Engineer: The target is gliding motility-associated protein GldC, from Bacteroidota.

Target sequence: MKKSDIHFSVELDNQNIPDKIYWEATDNPNEGLSDTRAIAISLWDHYHNSTLKIDLWTKDMEVVDMKRFMIEIMSGIADTALSATGDKRMADDIENTCKVLSKRLEEEIKQQNQQQQQ

Starting minibinder: DDDDDDDANRLDIYLRLEEDDDGNLILTLEFVLTLGDKQVRFTLRFTEDETEEEVEYEDGDLSARVIRDDDDEIIIEFTINGQIFIITINKFR

Backbone model:
């Protein structure tokens, strides 16, 4: 059987806060390390019927980008719900939430850019 | 000999799917914390009965242990040269 690895290399500052994150995976078509500012890992532990979650992000990950990242993760989960389970209602409910959050985020960005105008 | 300015602390996380002698797939999380020229490796294996821990280090001043494993989280404490580093794994049930 062939083993598969995913590796994340997280550089820490002197307060042990992630400063830079690199990743690579076995059979990655792009050789070498790739960098990122945020990772979200979710693992199903079928022996204990629980979801394990490890989330890390760097100091220079912007709040707006982090919010967008979360919304995009949820939208991907909606796709997976449909493809893996056929539960269209679950997928639609998640996607509708993503649309609400996306609109709210877009309005927040526009207000910040206009600075005190409507 | 690594005498350059490579003093950055680093955490390496490996997610592995390994097969045991009976053909069962075992999820393994390996954490390697590097502090200067010292390193501690801590591995969690998720088996049918329990989460198994394994620690390896290169220096007697190193330790890694699970200090909390309950329904909400696993907390791993690494100690290298008197410095403490914490990794938290959140659980959802």
């Amino acid at each position: 059987m062939k083993k598969s690895d995913i590796h994340f290399s997280v550089e820490l500052d002197n307060q042990n806060i992630p400063d830079k994150i690199y990743w690579e995976a076995t059979d990655n078509p792009n050789e070498g390390l790739s960098d990122t500012r945020a990772i979200a890992i979710s693992l199903w532990d079928h022996y204990h019927n629980s979801t394990l979650k490890i989330d890390l992000w760097t100091k220079d990950m912007e709040v707006v980008d982090m919010k967008r990242f979360m919304i995009e993760i949820m939208s991907g989960i909606a796709d997976t719900a449909l493809s893996a389970t056929g539960d269209k209602r679950m997928a639609d409910d998640i996607e509708n939430t993503c649309k609400v959050l996306s609109k709210r985020l877009e309005e927040e960005i526009k207000q910040q850019n206009q600075q005190q105008q409507q | 000999d690594d005498d350059d300015d490579d003093d950055a602390n680093r955490l390496d996380i490996y997610l592995r799917l390994e097969e045991d002698d009976d053909g069962n797939l075992i999820l393994t999380l390996e954490f390697v914390l590097t502090l200067g020229d010292k390193q501690v490796r801590f591995t969690l294996r998720f088996t049918e009965d329990e989460t198994e821990e394994e620690v390896e280090y290169e220096d007697g001043d190193l330790s890694a242990r699970v200090i909390r494993d309950d329904d909400d989280e696993i907390i791993i404490e690494f100690t290298i040269n008197g410095q403490i580093f914490i990794i938290t794994i959140n659980k959802f049930r």

Analyst: All structures and binding outcomes here are computed, not measured.

Engineer: The first design is Leu27Phe/Leu29Gly/Glu48Met/Arg93Asn. Both binder leucines, in strand 2, rest on target Leu43, while loop residues Glu48 and Arg93 meet target Tyr47 and Ser50. Weaker or stronger than the start?

Analyst: Much weaker, by prediction, with no reliable pose. Glycine may leave a hydrophobic gap and destabilize the strand, though no mutation is tested alone.

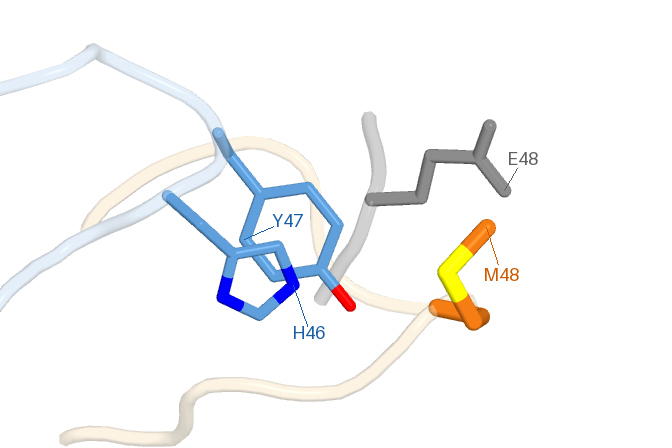
Glu48Met near target His46 and Tyr47, with the old side chain gray, the new orange and target residues blue. In every panel, a dashed line is a polar contact in that particular model; the description keeps to bonds found in a majority of the models.

Engineer: Does Glu48Pro alone, at that loop contact with target Tyr47, improve binding?

Analyst: Yes, predicted binding improves, making this the current lead. Proline keeps the contact, and the backbone of binder Thr47 gains a hydrogen bond to target His48. Proline's rigidity may hold the loop in a suitable shape.

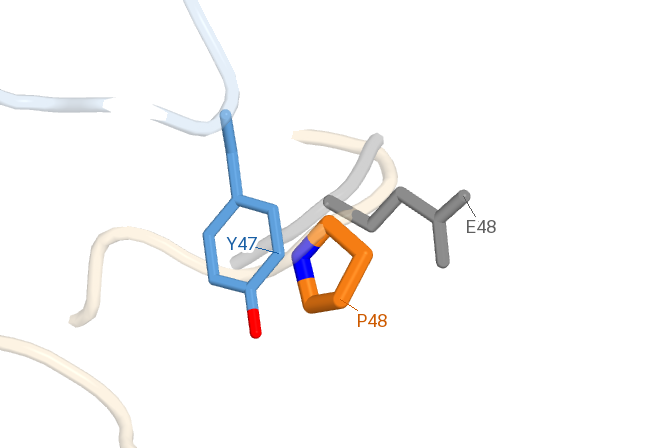
Glu48Pro beside target Tyr47.

Engineer: Rate Asn9Leu/Asp12Leu/Tyr14Phe/Arg93Glu. In strand 1, Asn9 hydrogen-bonds to target Leu12 and Asn16, Asp12 bonds to target His7 and Ser9, and Tyr14 leans on that histidine. Arg93 reaches target His48 and Ser50.

Analyst: It hurts badly in the prediction, and the placement becomes uncertain. Leucines cannot replace side-chain hydrogen bonds, which may contribute.

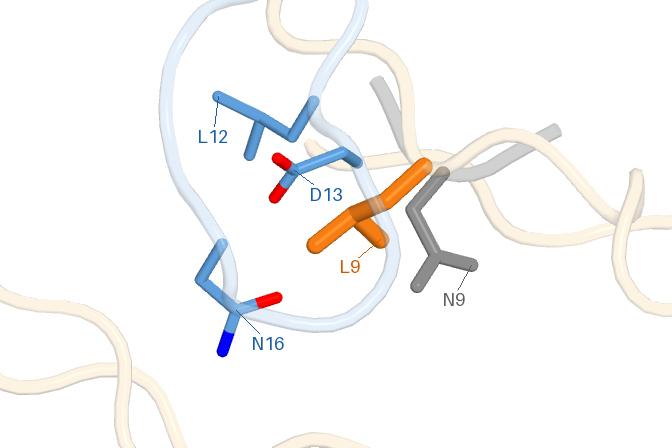
Asn9Leu near target Leu12, Asp13 and Asn16.

Engineer: In Leu15Ile/Leu27Tyr/Phe46Leu/Lys91His, Leu15 contacts target Phe8, Ile41 and Leu43, and Leu27 shares Leu43. Phe46 covers target Asp45, His48 and Leu52, while Lys91 grazes target Thr51 and Leu52. Is less affinity retained?

Analyst: Yes, far less is predicted, and no convincing complex forms. The hydrophobic surfaces may no longer fit, but the cause is unresolved.

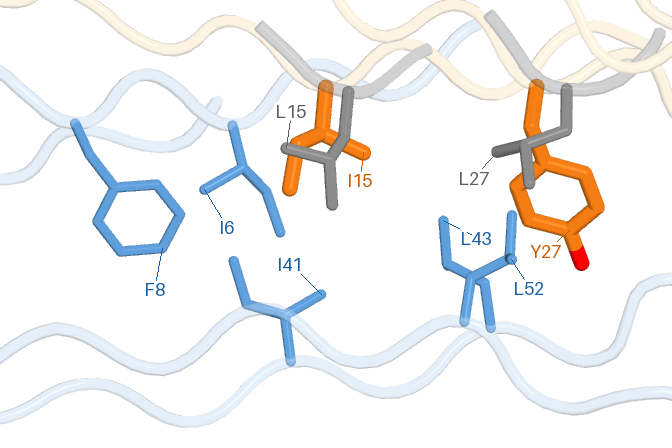
Leu15Ile and Leu27Tyr near target Ile6, Phe8, Ile41, Leu43 and Leu52.

Engineer: Ile89, in strand 7, lies against target Leu52 and Ile54. How does Ile89Ser compare with the current lead?

Analyst: It is predicted to bind more weakly. The pose shifts and serine only brushes target Lys53. Despite new contacts elsewhere, binder Asn90 loses its backbone bond to that lysine. Serine is probably too small and polar for this patch.

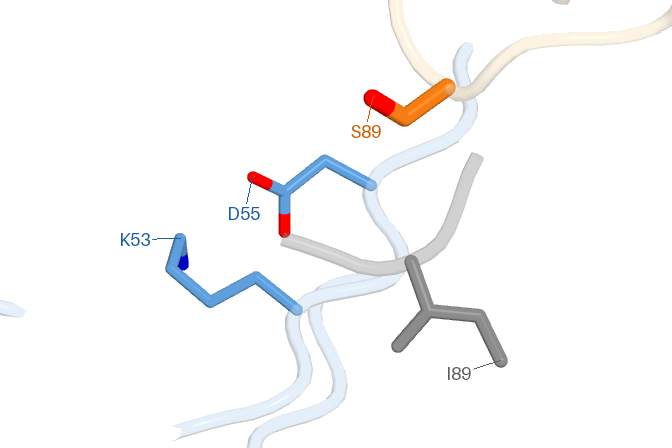
Ile89Ser near target Lys53 and Asp55, with the old binder laid onto the new pose.

Engineer: Ile26, in strand 2, just reaches target Tyr47. After Ile26Lys, how well does it bind?

Analyst: Probably less well, the prediction says. Lysine finds no stable contact, and although strand 1 gains contacts, binder Thr47 loses its bond to target His48. Isoleucine may help support that loop.

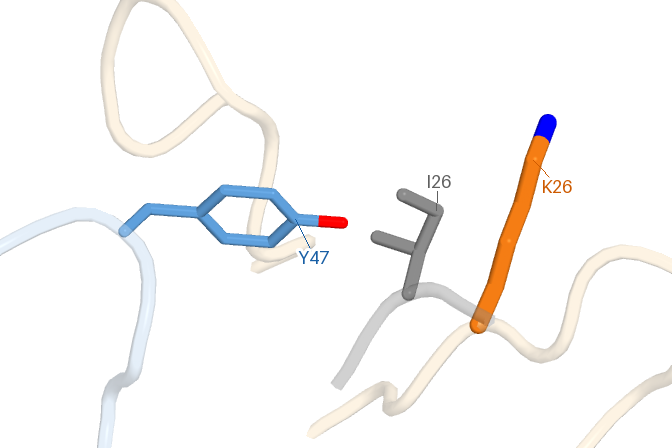
Ile26Lys near target Tyr47.

Engineer: Leu33, also in strand 2, skims target Leu12. Weaker or stronger with Leu33Tyr?

Analyst: Stronger, as modelled, so it joins Glu48Pro in the current lead. Tyrosine only lightly touches target Leu12 and Asn16, but hydrogen bonds appear from binder Asn9 to target Asp13's backbone and from binder Ile84's backbone to target Asn16. The benefit may be indirect, through settling this target loop.

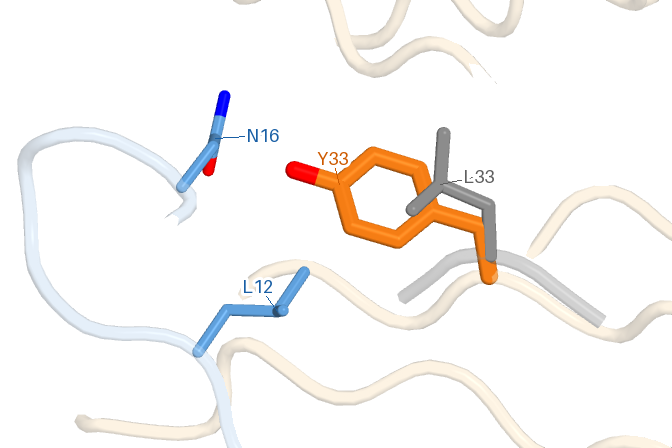
Leu33Tyr beside target Leu12 and Asn16.

Engineer: Next is Asp12Glu/Leu15Ile/Glu19Pro/Phe92Ile. Asp12 bonds to target His7 and Ser9, Leu15 contacts target Ile6, Phe8 and Ile41, Glu19 meets target Met1, and Phe92 lies along target Thr51 and Lys53. Does binding improve?

Analyst: Yes, in the prediction, and all four carry forward. Glu12 keeps the bond to target His7, Ile15 contacts target Ile41 and Leu43, Ile92 stays against target Lys53, and Pro19 has no steady partner. Binder Tyr14 gains a bond to target His7, while binder Arg16 loses its salt bridge with target Asp5. Isoleucines suit strands, which may help, but no mutation can be credited individually.

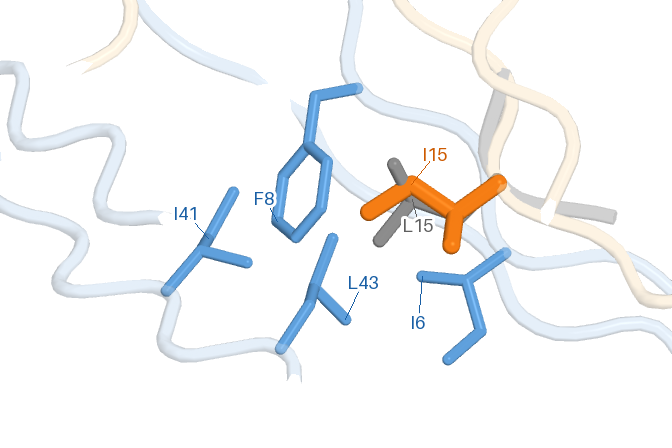
Leu15Ile among target Ile6, Phe8, Ile41 and Leu43.

Engineer: Rate Glu50Gly, at a loop residue that grazes target His48.

Analyst: Neutral, by prediction, so it is not kept. Glycine makes similarly faint contact, suggesting the glutamate contributes little.

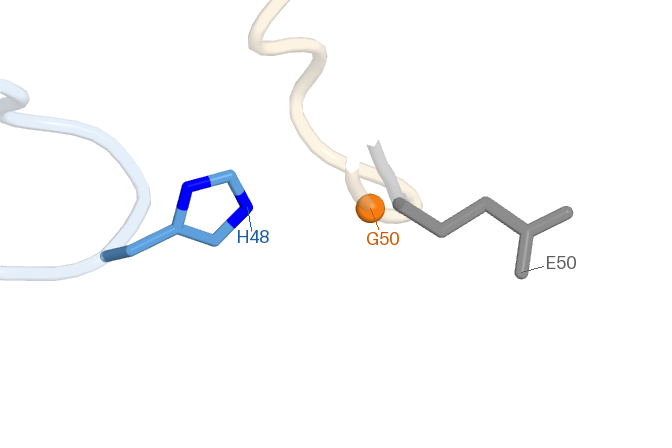
Glu50Gly near target His48.

Engineer: Asn9 now bonds to target Leu12, Asp13 and Asn16. Does Asn9Arg retain less affinity?

Analyst: Yes, less is expected. Arginine keeps the bonds to target Leu12 and Asn16 but trades the backbone of Asp13 for that of Asn14. The shorter asparagine may fit this loop better.

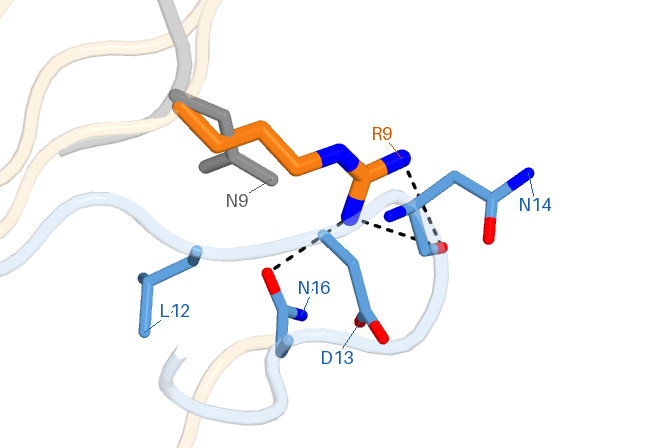
Asn9Arg beside target Leu12, Asp13, Asn14 and Asn16.

Engineer: How does Pro48Leu/Ile89Val/Lys91Arg/Arg93Lys compare? Pro48 meets target Tyr47, and the other three line target Ser50, Thr51, Leu52 and Ile54.

Analyst: Predicted binding is far weaker, without a dependable pose. Freeing the loop while trimming a hydrophobic contact could be responsible.

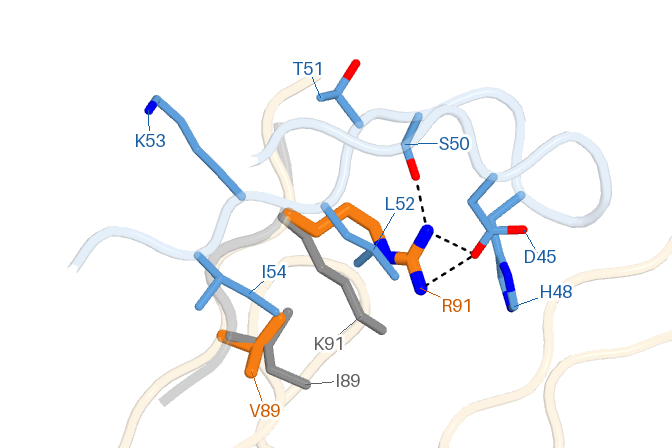
Lys91Arg and Ile89Val near target Asp45, His48 and Ser50 through Ile54.

Engineer: Glu12 bonds to target His7, Ile15 contacts target Ile41 and Leu43, Glu50 brushes target His48, and Asn90 pairs with target Lys53's backbone. How well does Glu12Arg/Ile15Tyr/Glu50Tyr/Asn90His bind?

Analyst: Probably far less well, as the predicted arrangement is unreliable. Charge reversal at 12 or crowding at 15 are possible causes.

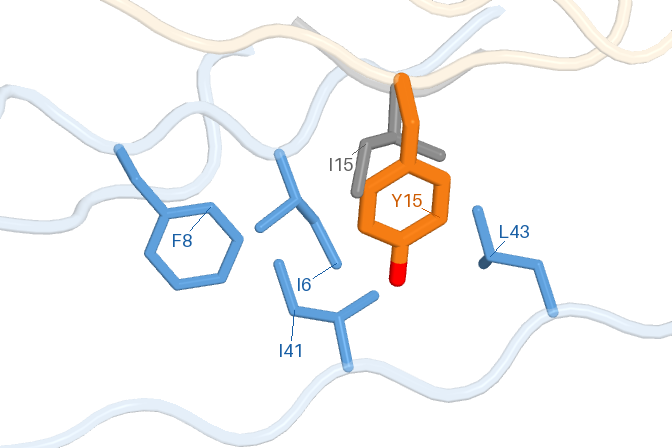
Ile15Tyr among target Ile6, Phe8, Ile41 and Leu43.

Engineer: In the current lead, Ile89 still contacts target Leu52 and Ile54. Weaker or stronger with Ile89Ser here?

Analyst: Much weaker, as computed. Serine merely skims target Thr51 and Leu52, the pose moves, and binder Ile15 and Leu27 leave target Leu43. Two different backgrounds now suggest that Ile89 anchors the interface.

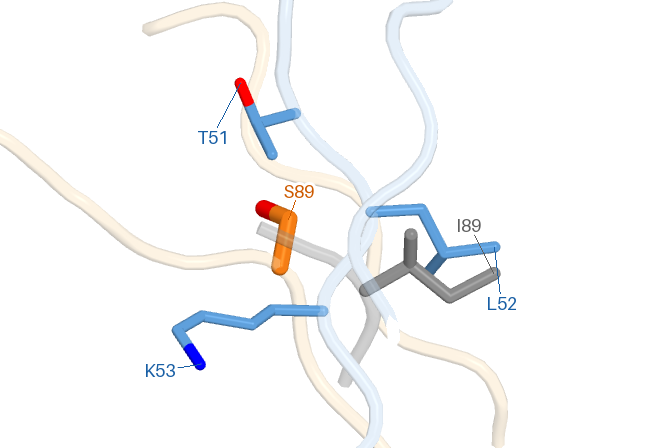
Ile89Ser near target Thr51, Leu52 and Lys53, with the old binder laid onto the new pose.

Engineer: Does Tyr14Lys/Phe46Val/Thr47Phe/Pro48Phe improve binding? Tyr14 bonds to target His7, Phe46 covers target Asp45 and Leu52, Thr47 bonds to target His48, and Pro48 meets target Tyr47.

Analyst: No, predicted binding declines sharply. Lys14 moves to target Asp5, Val46 misses target Leu52, and both new phenylalanines contact target Tyr47. Those rings apparently cannot offset the lost hydrogen bonds and packing.

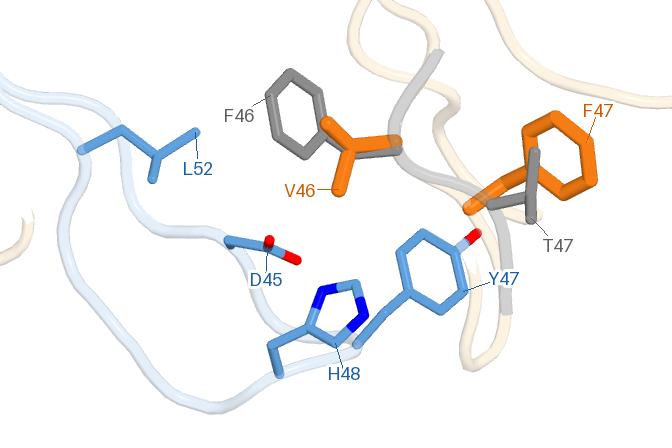
Phe46Val and Thr47Phe near target Asp45, Tyr47, His48 and Leu52.

Engineer: Rate Glu12Trp/Leu29Tyr/Phe46Gly/Asp49Glu. Glu12 contacts target His7 and Ser9, Leu29 target Leu43, and Phe46 target Asp45 and Leu52. Asp49 grazes target His48.

Analyst: It is predicted to hurt greatly, leaving no trustworthy pose. Added bulk at 12 and 29 and a cavity at 46 could each spoil the fit.

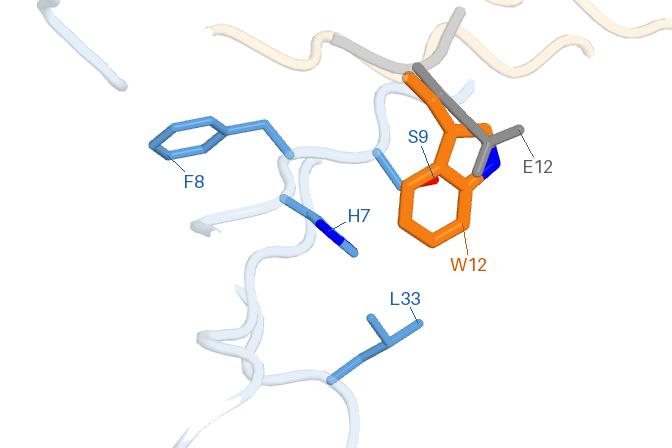
Glu12Trp near target His7, Phe8, Ser9 and Leu33.

Engineer: Does Asn9Arg/Glu12Asp/Asp61Asn/Phe85His retain less affinity? Asn9 and Phe85 both meet target Leu12 and Asn16, Glu12 bonds to target His7, and Asp61 sits in a loop without lasting target contact.

Analyst: Yes, less is predicted. Asp12 bonds to target His7 and Ser9, His85 keeps its neighbours, and Asn61 stays clear. Arg9 again lacks the bond to target Asp13, and its weaker prediction alone makes it a likely contributor.

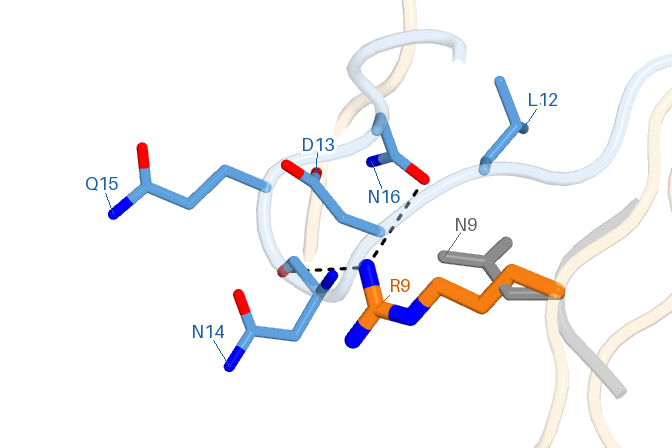
Asn9Arg beside target Leu12 through Asn16.

Engineer: How does Tyr14Leu/Arg16Lys/Ile84Gln/Ile92Asp compare? The old residues contact target His7, Asp5, Asn16 and Lys53 respectively, Ile84 only faintly.

Analyst: It binds more weakly in the prediction. Gln84's backbone bonds to target Asn16, but Leu14 cannot bond to target His7 and Lys16 hardly reaches target Asp5. Asp92 loses contact with target Lys53 despite the opposite charge, suggesting that nonpolar packing along the lysine is more useful.

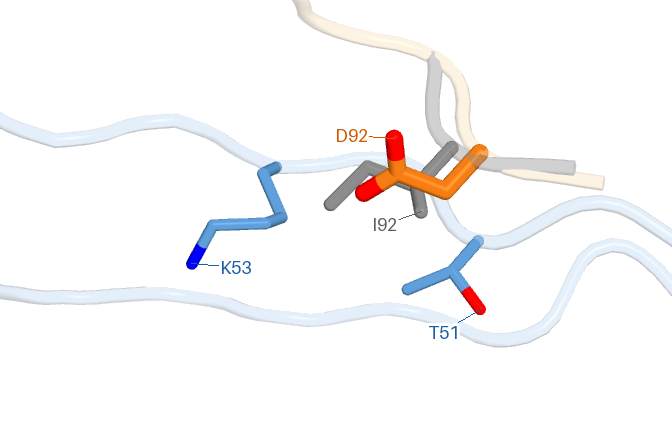
Ile92Asp near target Thr51 and Lys53.

Engineer: Asn90 pairs with target Lys53's backbone. After Asn90Thr, how well does it bind?

Analyst: Probably about as well, by prediction, so the current lead stays. Threonine keeps the bond, which needs no particular side chain.

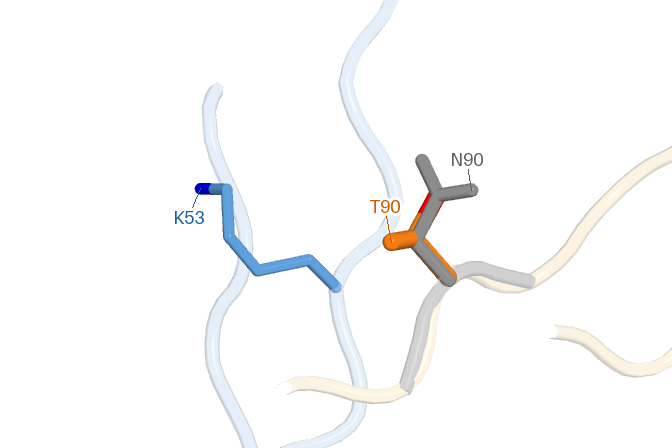
Asn90Thr beside target Lys53.

Engineer: Which design is best overall?

Analyst: The one carrying Asp12Glu/Leu15Ile/Glu19Pro/Leu33Tyr/Glu48Pro/Phe92Ile, with a confidently modelled interface and far better predicted binding than the start.

Final sequence: DDDDDDDANRLEIYIRLEPDDDGNLILTLEFVYTLGDKQVRFTLRFTPDETEEEVEYEDGDLSARVIRDDDDEIIIEFTINGQIFIITINKIR

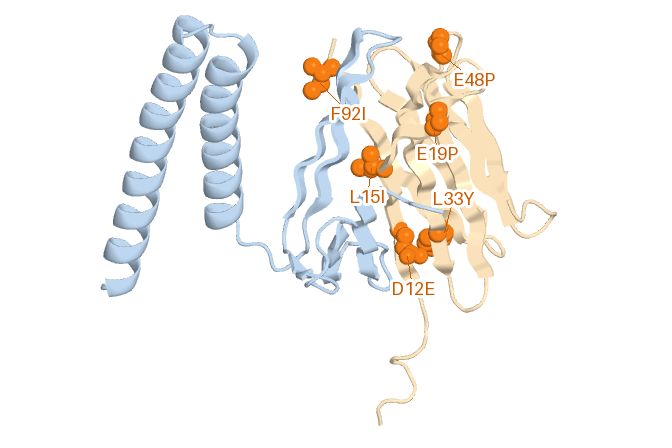
The final complex, with the target pale blue, the binder pale orange and side chains changed from the start as orange spheres.

Engineer: What does this target want from a binder?

Analyst: The predictions favor backbone pairing along two edges: binder strand 1 with target Ile6 through Leu12, and strand 7 with target Thr51 and Lys53. Between them, binder Ile15, Leu27, Leu29, Phe31, Phe46 and Ile89 cover target Ile41, Leu43, Leu52 and Ile54 with hydrophobic side chains. The evidence is clearest for Ile89.

Around the rim, they favor binder Pro48 against target Tyr47, isoleucine at 26, and Asn9 and Tyr33 by the target's Leu12 to Asn16 loop. An acid at 12 and tyrosine at 14 suit target His7, though neither is tested alone. Binder positions 50 and 90 tolerate glycine and threonine respectively.

They disfavor serine at 89, lysine at 26 and arginine at 9. Shrinking Phe46 or putting aromatics at 15, 27 or 29 also looks risky, but that evidence comes only from combined mutations.